# Mutating a nanobody against the chaperone NapD

The target was the chaperone NapD from Azospirillum agricola: MTATPETHISSLVIQHSPDRTEAVRAAASSIAGLDWCASENGKAVVTLVTASAGAVIDHIATLNAVPGVHTTTMVFHHYEPAD

The starting nanobody, numbered sequentially along its chain, was: QVQLQESGGGLVMTGGSLRLSCAVSGRTSSVGNVAWFRQAPGKEREFVSGMNLRFGYTYSADSVKDRFTISRDKTKNTVYLQMNSLKPEDTAVYYCAANTRKYPVLFGLPSLYDYWGQGTQVTVSS

A model of the two together, with the target as the first chain:
């Protein structure tokens, strides 16, 4: 398809109101490439696979807009360019 | 389907060293992250050090990062915790934990791990 495809892997921590967990999970799970890994006491860990760094930034913005979300912090980022 | 067995615990003097081993068996190719936790009597289980096996990313708790090193031997399916400059405060049961997630995760959250060993006692005497 494109001349320079990339795979971006990010690990994010979402801090949110504990009583909003299922709503936050539902909104997060609608994001393509997002995997909801664990959640505990208003802290959720997700991984995100995207085709660009810009997509990661856009998805963080989407998550921050979800009611009950306080912060979304990237704690790991890696990309693998196509050969 | 994944089994973990810790070894290498024991009694050691303050300032001494131990190397813990976590032998991984079963569907070893599915294991993505391995971490060491510890629990002293009357205290909560706390994160010590963790490793993503695909990317080699490691992270250790601030209290141990200058003294403990996590590593692995790919050919033996074994993850190690080298513990140097041991203190009485390091006395605890040490647990190996693992999950099957491909990518690095926040290592310090116990709910991220589906597989746990039975633990090995480390006792640091003065």
């Amino acid at each position: 398809m494109t001349a320079t495809p990339e795979t971006h892997i990010s690990s994010l921590v979402i801090q949110h109101s504990p009583d909003r967990t299922e709503a936050v999970r539902a909104a997060a799970s609608s994001i393509a490439g997002l995997d909801w890994c664990a959640s505990e006491n208003g802290k959720a860990v997700v991984t995100l696979v995207t085709a660009s760094a810009g997509a990661v930034i856009d998805h963080i913005a989407t998550l921050n807009a979800v009611p009950g979300v306080h912060t979304t912090t990237m704690v790991f980022h890696h990309y693998e360019p196509a050969d | 389907q994944v089994q973990l067995q810790e070894s290498g615990g024991g009694l050691v003097m303050t300032g001494g060293s131990l190397r813990l081993s976590c032998a991984v068996s079963g569907r070893t190719s599915s294991v993505g992250n391995v971490a060491w936790f510890r629990q002293a009597p009357g205290k909560e289980r706390e994160f010590v050090s963790g490793m993503n096996l695909r990317f080699g990313y490691t992270y250790s708790a601030d209290s141990v990062k200058d003294r403990f090193t996590i590593s692995r031997d790919k050919t033996k399916n074994t993850v190690y915790l080298q513990m140097n400059s041991l203190k009485p405060e390091d006395t605890a049961v040490y647990y190996c934990a693992a999950n099957t997630r491909k990518y690095p995760v926040l290592f310090g959250l116990p709910s991220l791990y589906d597989y746990w060993g039975q633990g090995t006692q480390v006792t640091v005497s003065s």

All structures and binding outcomes here came from computed predictions, and none was measured.

## Trial 1: F to L at position 55

The binder's F55, in CDR2, lay against the target's H78. The binder bearing L was predicted to engage the target more tightly than the starting design, and it became the best design so far. L55 still touched H78, so an aromatic ring seemed unnecessary, though the contacts did not explain the gain.

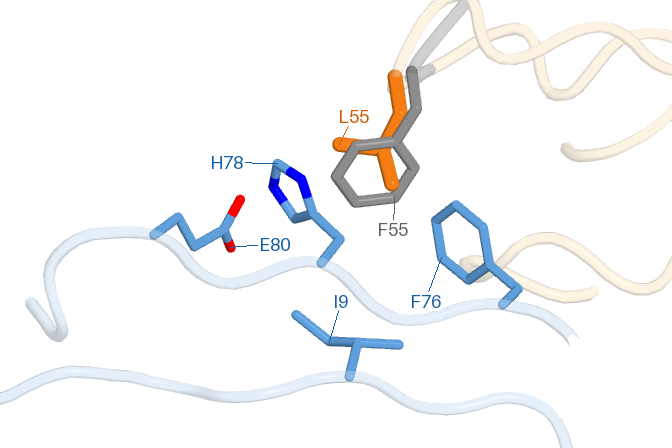
F to L at position 55 is shown near the target's I9, F76, H78 and E80, with the old side chain gray, the new one orange and target residues blue. Each close-up shows one of several predicted models, with close polar atoms joined by dashes; the discussion ignores those that don't recur across predictions.

## Trial 2: L to I at position 112

L112, in CDR3, rested on the target's C37, A38 and V45. This mutation pushed predicted binding downward and was dropped. The variant had no reliable pose. Isoleucine branches closer to the backbone than leucine, which may have spoiled the fit on this nonpolar patch.

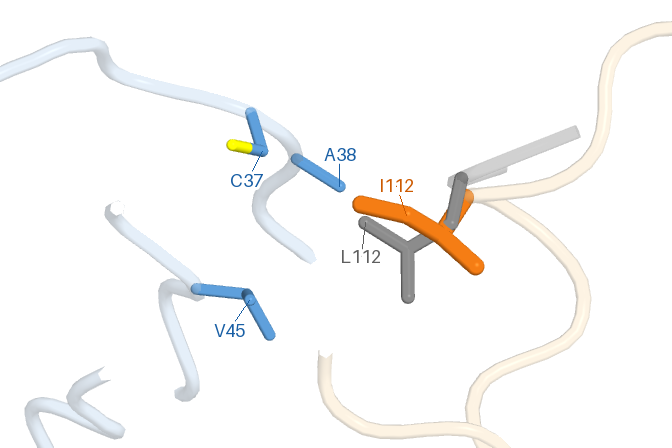
L to I at position 112, with the target's C37, A38 and V45.

## Trial 3: F to Y at position 107

F107, in CDR3, touched the target's V13 and V45. With Y in its place, predicted binding persisted about unchanged, and F was retained. Y107 kept those contacts and added packing and a hydrogen bond with the target's K43. Such a bond may gain little when both partners could bond to water instead.

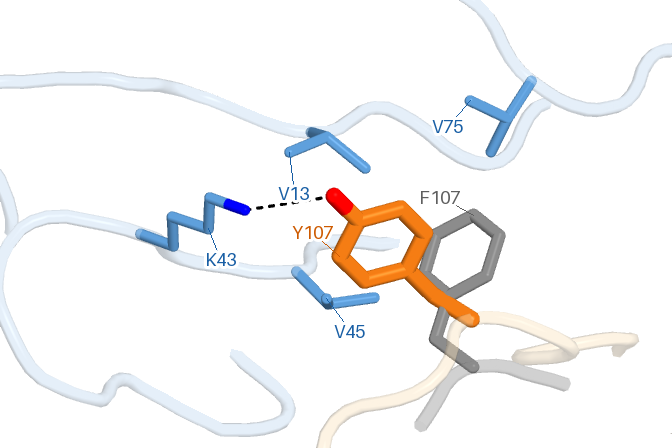
F to Y at position 107, with the target's V13, K43, V45 and V75.

## Trial 4: L to I at position 55

The binder's L55 sat against the target's H78. When I was introduced into the best design so far, predicted binding was left essentially unchanged, so L stayed. I55 also met H78, suggesting that this site cared little about where the side chain branched.

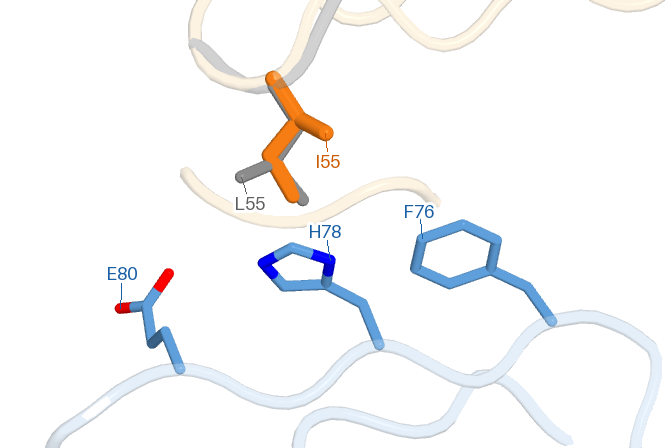
L to I at position 55, with the target's F76, H78 and E80.

## Trial 5: P to D at position 104

P104, in CDR3, touched the target's F76 and made a hydrogen bond to S11 through its own backbone. If D replaced it, binding was expected to weaken, and the mutation was discarded. No dependable pose emerged. Aspartate probably loosened the loop while bringing a charge to an aromatic surface.

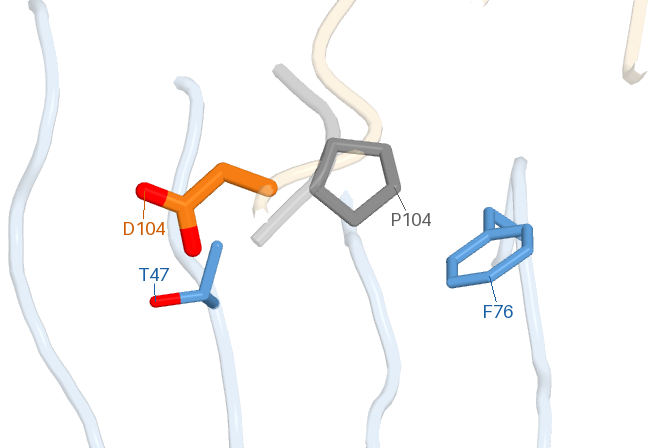
P to D at position 104, with the target's T47 and F76.

## Trial 6: Y to L at position 103 and V to L at position 105

In CDR3, Y103 contacted the target's I9 and V49, and V105 contacted C37. The binder bearing both mutations was predicted to engage the target about as tightly as the best design so far, and neither was kept. L103 touched I9 and T47, L105 touched C37 and T47, and the binder's L106 reached F76. One nonpolar arrangement apparently substituted for another, although opposing effects could have cancelled.

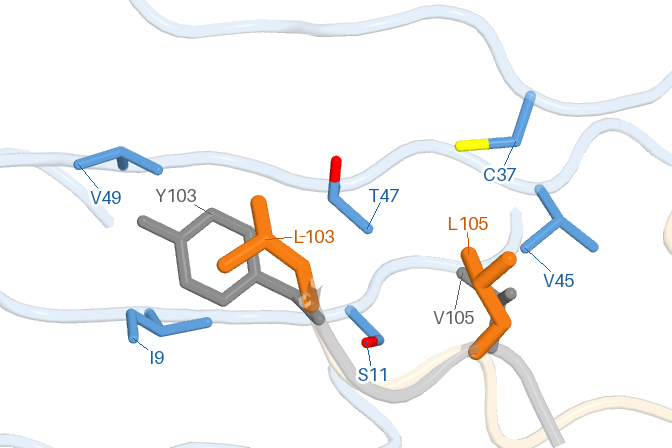
Y to L at position 103 and V to L at position 105, with the target's I9, S11, C37, V45, T47 and V49.

## Trial 7: Y to V at position 57

Y57, in CDR2, leaned on the target's F76. Changing it to V barely moved predicted binding, and Y remained. V57 still reached F76, so in this pose a small nonpolar side chain seemed sufficient.

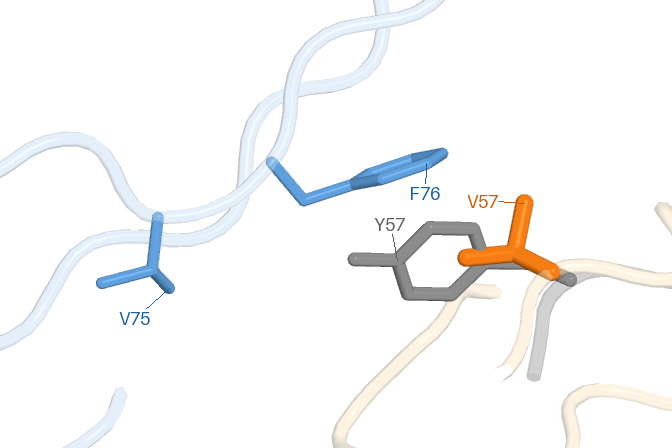
Y to V at position 57, with the target's V75 and F76.

## Trial 8: L to A at position 109

L109, in CDR3, lay along the target's E40. With A there, predicted binding weakened greatly, and the mutation was rejected. The variant could not be placed with confidence. A methyl group was probably too short to supply leucine's packing, which can involve the carbon stem of even a charged residue.

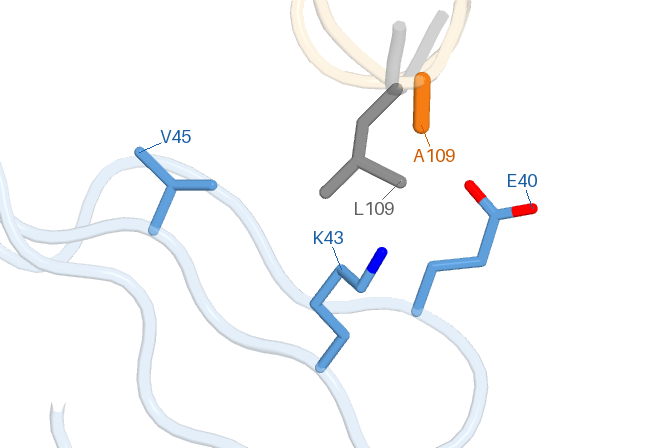
L to A at position 109, with the variant laid onto the earlier design's pose beside the target's E40, K43 and V45.

## Trial 9: Y to R at position 103

The binder's Y103 covered the target's I9 and V49. When R was introduced, predicted binding was severely weakened, so Y stayed. There was no trustworthy pose to inspect. These hydrophobic neighbours had accepted tyrosine, and leucine in trial 6, but likely offered nothing to offset the cost of burying a charge.

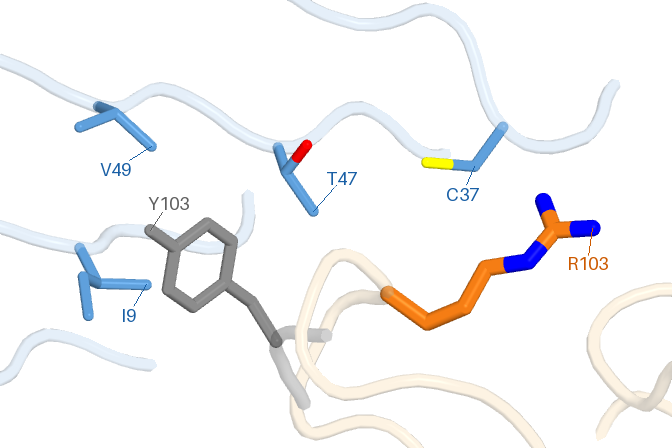
Y to R at position 103, with the target's I9, C37, T47 and V49.

## Trial 10: V to P at position 105

The binder's V105 touched the target's C37. If P took its place, binding was expected to improve greatly, and this variant became the best design so far.

The pose shifted. P105 lay on the target's F76 and hydrogen-bonded to S11 through its backbone. The binder's Y57 gained a hydrogen bond to the backbone of V75, Y59 settled against V75, and Y103 reached F76. Meanwhile, the binder's L55 left H78, and its R54 and R101 lost their salt bridges to E80 and D35, respectively. Consecutive prolines restrict a loop strongly, and they probably held CDR3 in a shape whose packing outweighed those losses.

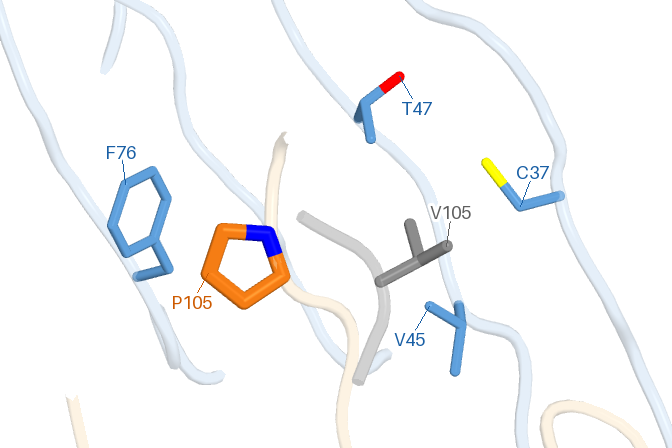
V to P at position 105, with the target's C37, V45, T47 and F76.

## Trial 11: Y to I at position 57

The binder's Y57 now bonded to the backbone of the target's V75 as well as touching F76. The binder bearing I was predicted to engage the target far less tightly than the best design so far, and it was set aside. I57 kept the F76 contact but lacked the hydrogen bond, and the binder's F107 lost touch with V75. Valine had been tolerated before the shift, so tyrosine's hydroxyl probably became important only in the new pose.

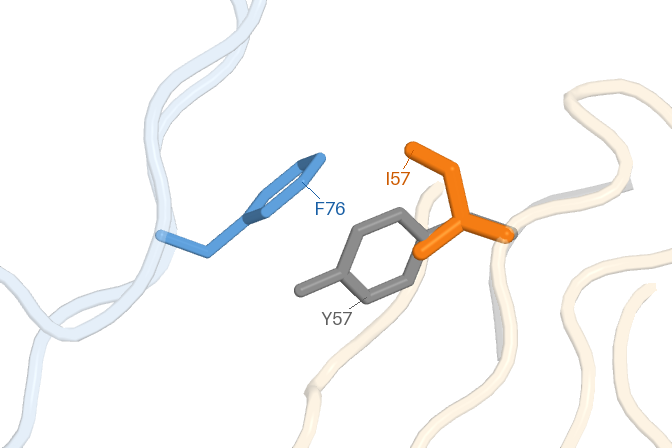
Y to I at position 57, with the old binder laid onto the new pose beside the target's F76.

## Trial 12: P to I at position 105

The binder's P105 rested on the target's F76, with its backbone bonded to S11. Replacing it with I pushed predicted binding sharply downward, and P was kept.

The pose moved again, with I105 against the target's C37 and T47. The binder's L55 went from F76 back to H78, and R101 regained its salt bridge to D35 and a hydrogen bond to the backbone of C37. Y57 lost its bond to V75, and Y59 its packing there. This resembled the earlier arrangement, supporting the idea that proline maintained the newer one.

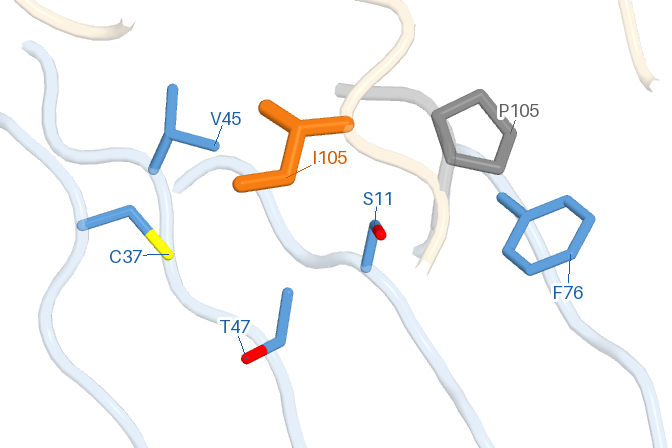
P to I at position 105, with the target's S11, C37, V45, T47 and F76.

## Trial 13: N to S at position 52 and T to Q at position 100

Neither N52 in CDR2 nor T100 in CDR3 made lasting contact with the target. When both mutations were applied, predicted binding strengthened, and the pair joined the best design so far. S52 and Q100 made no lasting contact either. An effect on loop shape was possible, but the contacts gave no explanation, and neither mutation could be credited alone.

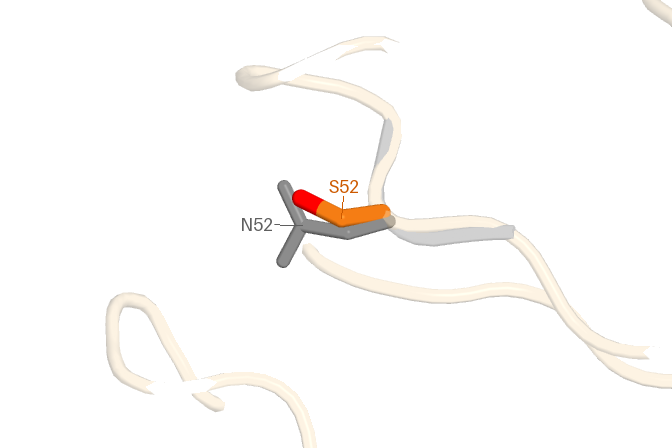
N to S at position 52, with no target residue close enough to be drawn.

## Trial 14: S to D at position 111

S111, in CDR3, only grazed the target's A38 and E40. When D was introduced, predicted binding was much weakened, and S stayed. No reliable pose was found. Repulsion between aspartate and E40 was a likely cause, since a residue need not pack tightly for its charge to matter.

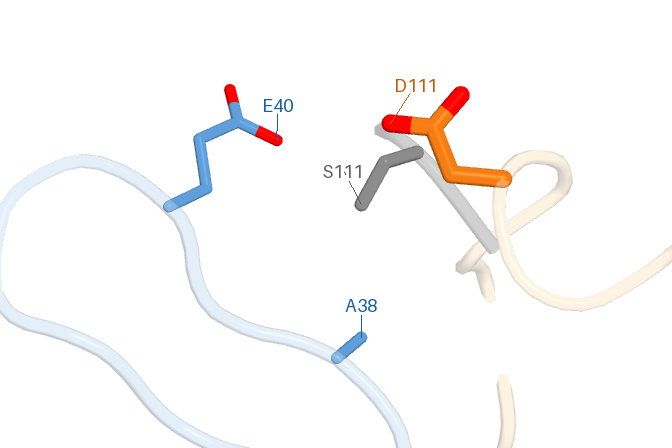
S to D at position 111, with the target's A38 and E40.

## Trial 15: Y to F at position 103

The binder's Y103 now lay against the target's I9 and F76. If it became F, binding was expected to improve, and the mutation was carried into the best design so far. F103 kept those contacts and also reached H78. Losing the hydroxyl probably let the ring settle better among these side chains, consistent with the site's earlier intolerance of arginine.

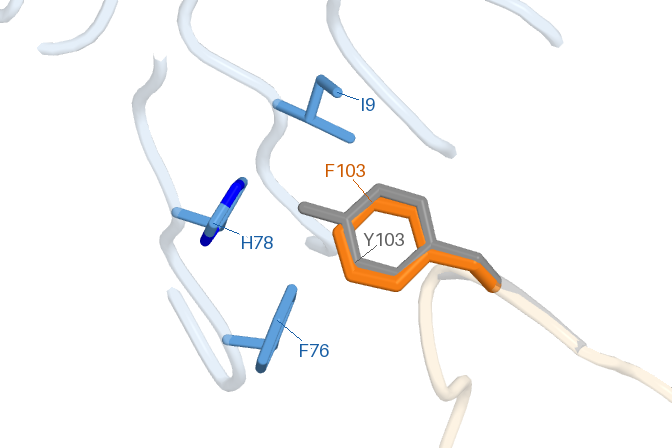
Y to F at position 103, with the target's I9, F76 and H78.

## Trial 16: L to I at position 109

By this point the binder's L109 nestled among the target's A38, S39, E40, K43 and V45. The binder bearing I was predicted to engage the target far less tightly than the best design so far, and it was dropped. Its pose was uncertain. Together with the alanine result, this suggested that the site needed leucine's shape as well as its bulk.

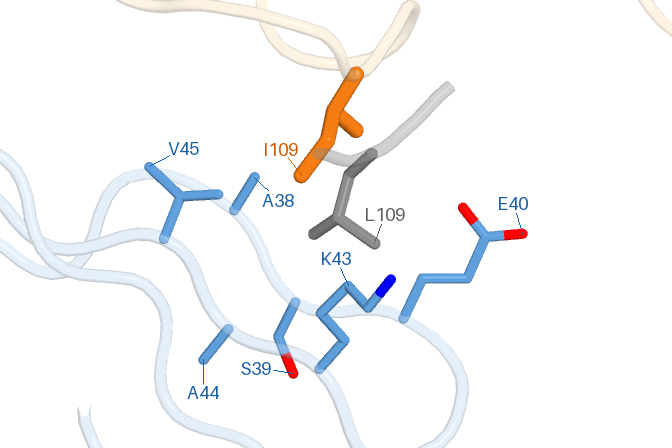
L to I at position 109, with the target's A38, S39, E40, K43, A44 and V45.

## Trial 17: F to W at position 107 and S to D at position 111

The binder's F107 touched the target's V75, while S111 brushed A38 and E40. Together, these mutations drove predicted binding steeply downward, and neither was kept. The complex could not be modelled with confidence. D111 alone had already caused a large loss, so the trial revealed little about tryptophan at 107.

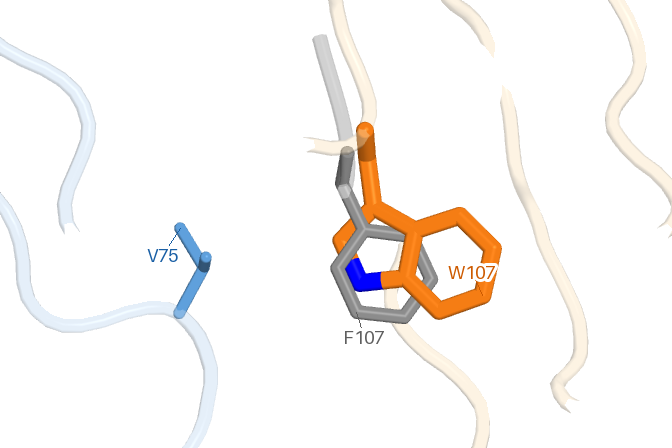
F to W at position 107, with the variant laid onto the earlier design's pose beside the target's V75.

## Trial 18: P to M at position 105

The binder's P105 still touched the target's F76 and bonded to S11. With M there, predicted binding weakened greatly, and P remained. No convincing pose emerged. Methionine, like isoleucine, is hydrophobic but cannot restrain the backbone, which again pointed to proline's ring as the likely requirement.

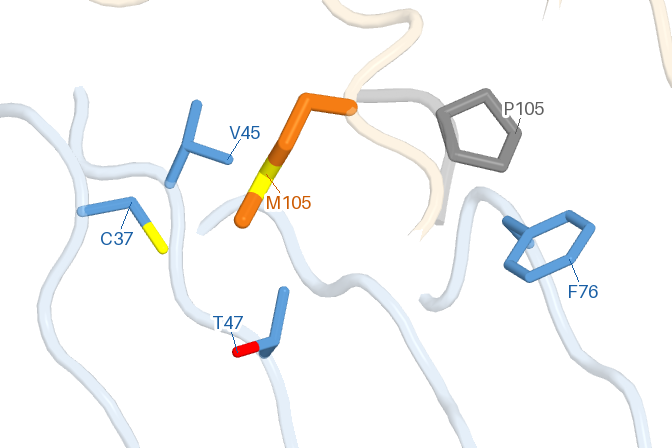
P to M at position 105, with the target's C37, V45, T47 and F76.

## The final design

The best design overall came from trial 15: QVQLQESGGGLVMTGGSLRLSCAVSGRTSSVGNVAWFRQAPGKEREFVSGMSLRLGYTYSADSVKDRFTISRDKTKNTVYLQMNSLKPEDTAVYYCAANQRKFPPLFGLPSLYDYWGQGTQVTVSS

It carried N to S at position 52, F to L at 55, T to Q at 100, Y to F at 103 and V to P at 105. It was predicted to bind far better than the start, with a confidently modelled interface.

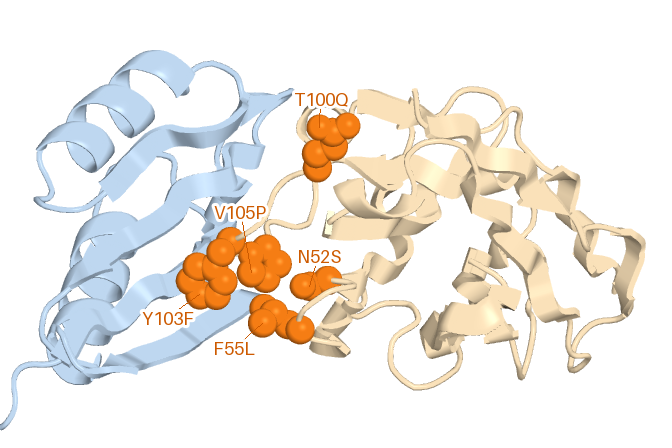
The whole final complex, with the target pale blue, the binder pale orange and side chains that differ from the start as orange spheres.

## What NapD wants from a binder

The predictions favored nonpolar packing across the target's strands, even at the expense of salt bridges. The target's F76 was central, meeting the binder's L55, Y57, F103, P104 and P105. In CDR3, they favored phenylalanine at 103 against I9, F76 and H78, followed by prolines at 104 and 105, the latter bonding to S11 through its backbone.

The target's V75 was covered by the binder's Y57, Y59 and F107, with tyrosine preferred at 57 for its hydrogen bond. An aliphatic residue suited position 55, at least in the earlier pose. Around the target's V45 lay the binder's L106, L109 and L112, and leucine was preferred to every replacement tried at 109 and 112. S52 and Q100 were favored as a pair, for unclear reasons.

The predictions argued against charge at binder positions 103 and 104, replacing P105, isoleucine at 57, 109 or 112, and alanine at 109. They also disfavored aspartate at 111, near the target's E40. The binder's framework residue E44 remained close to that same negative charge, a possible liability that went untested.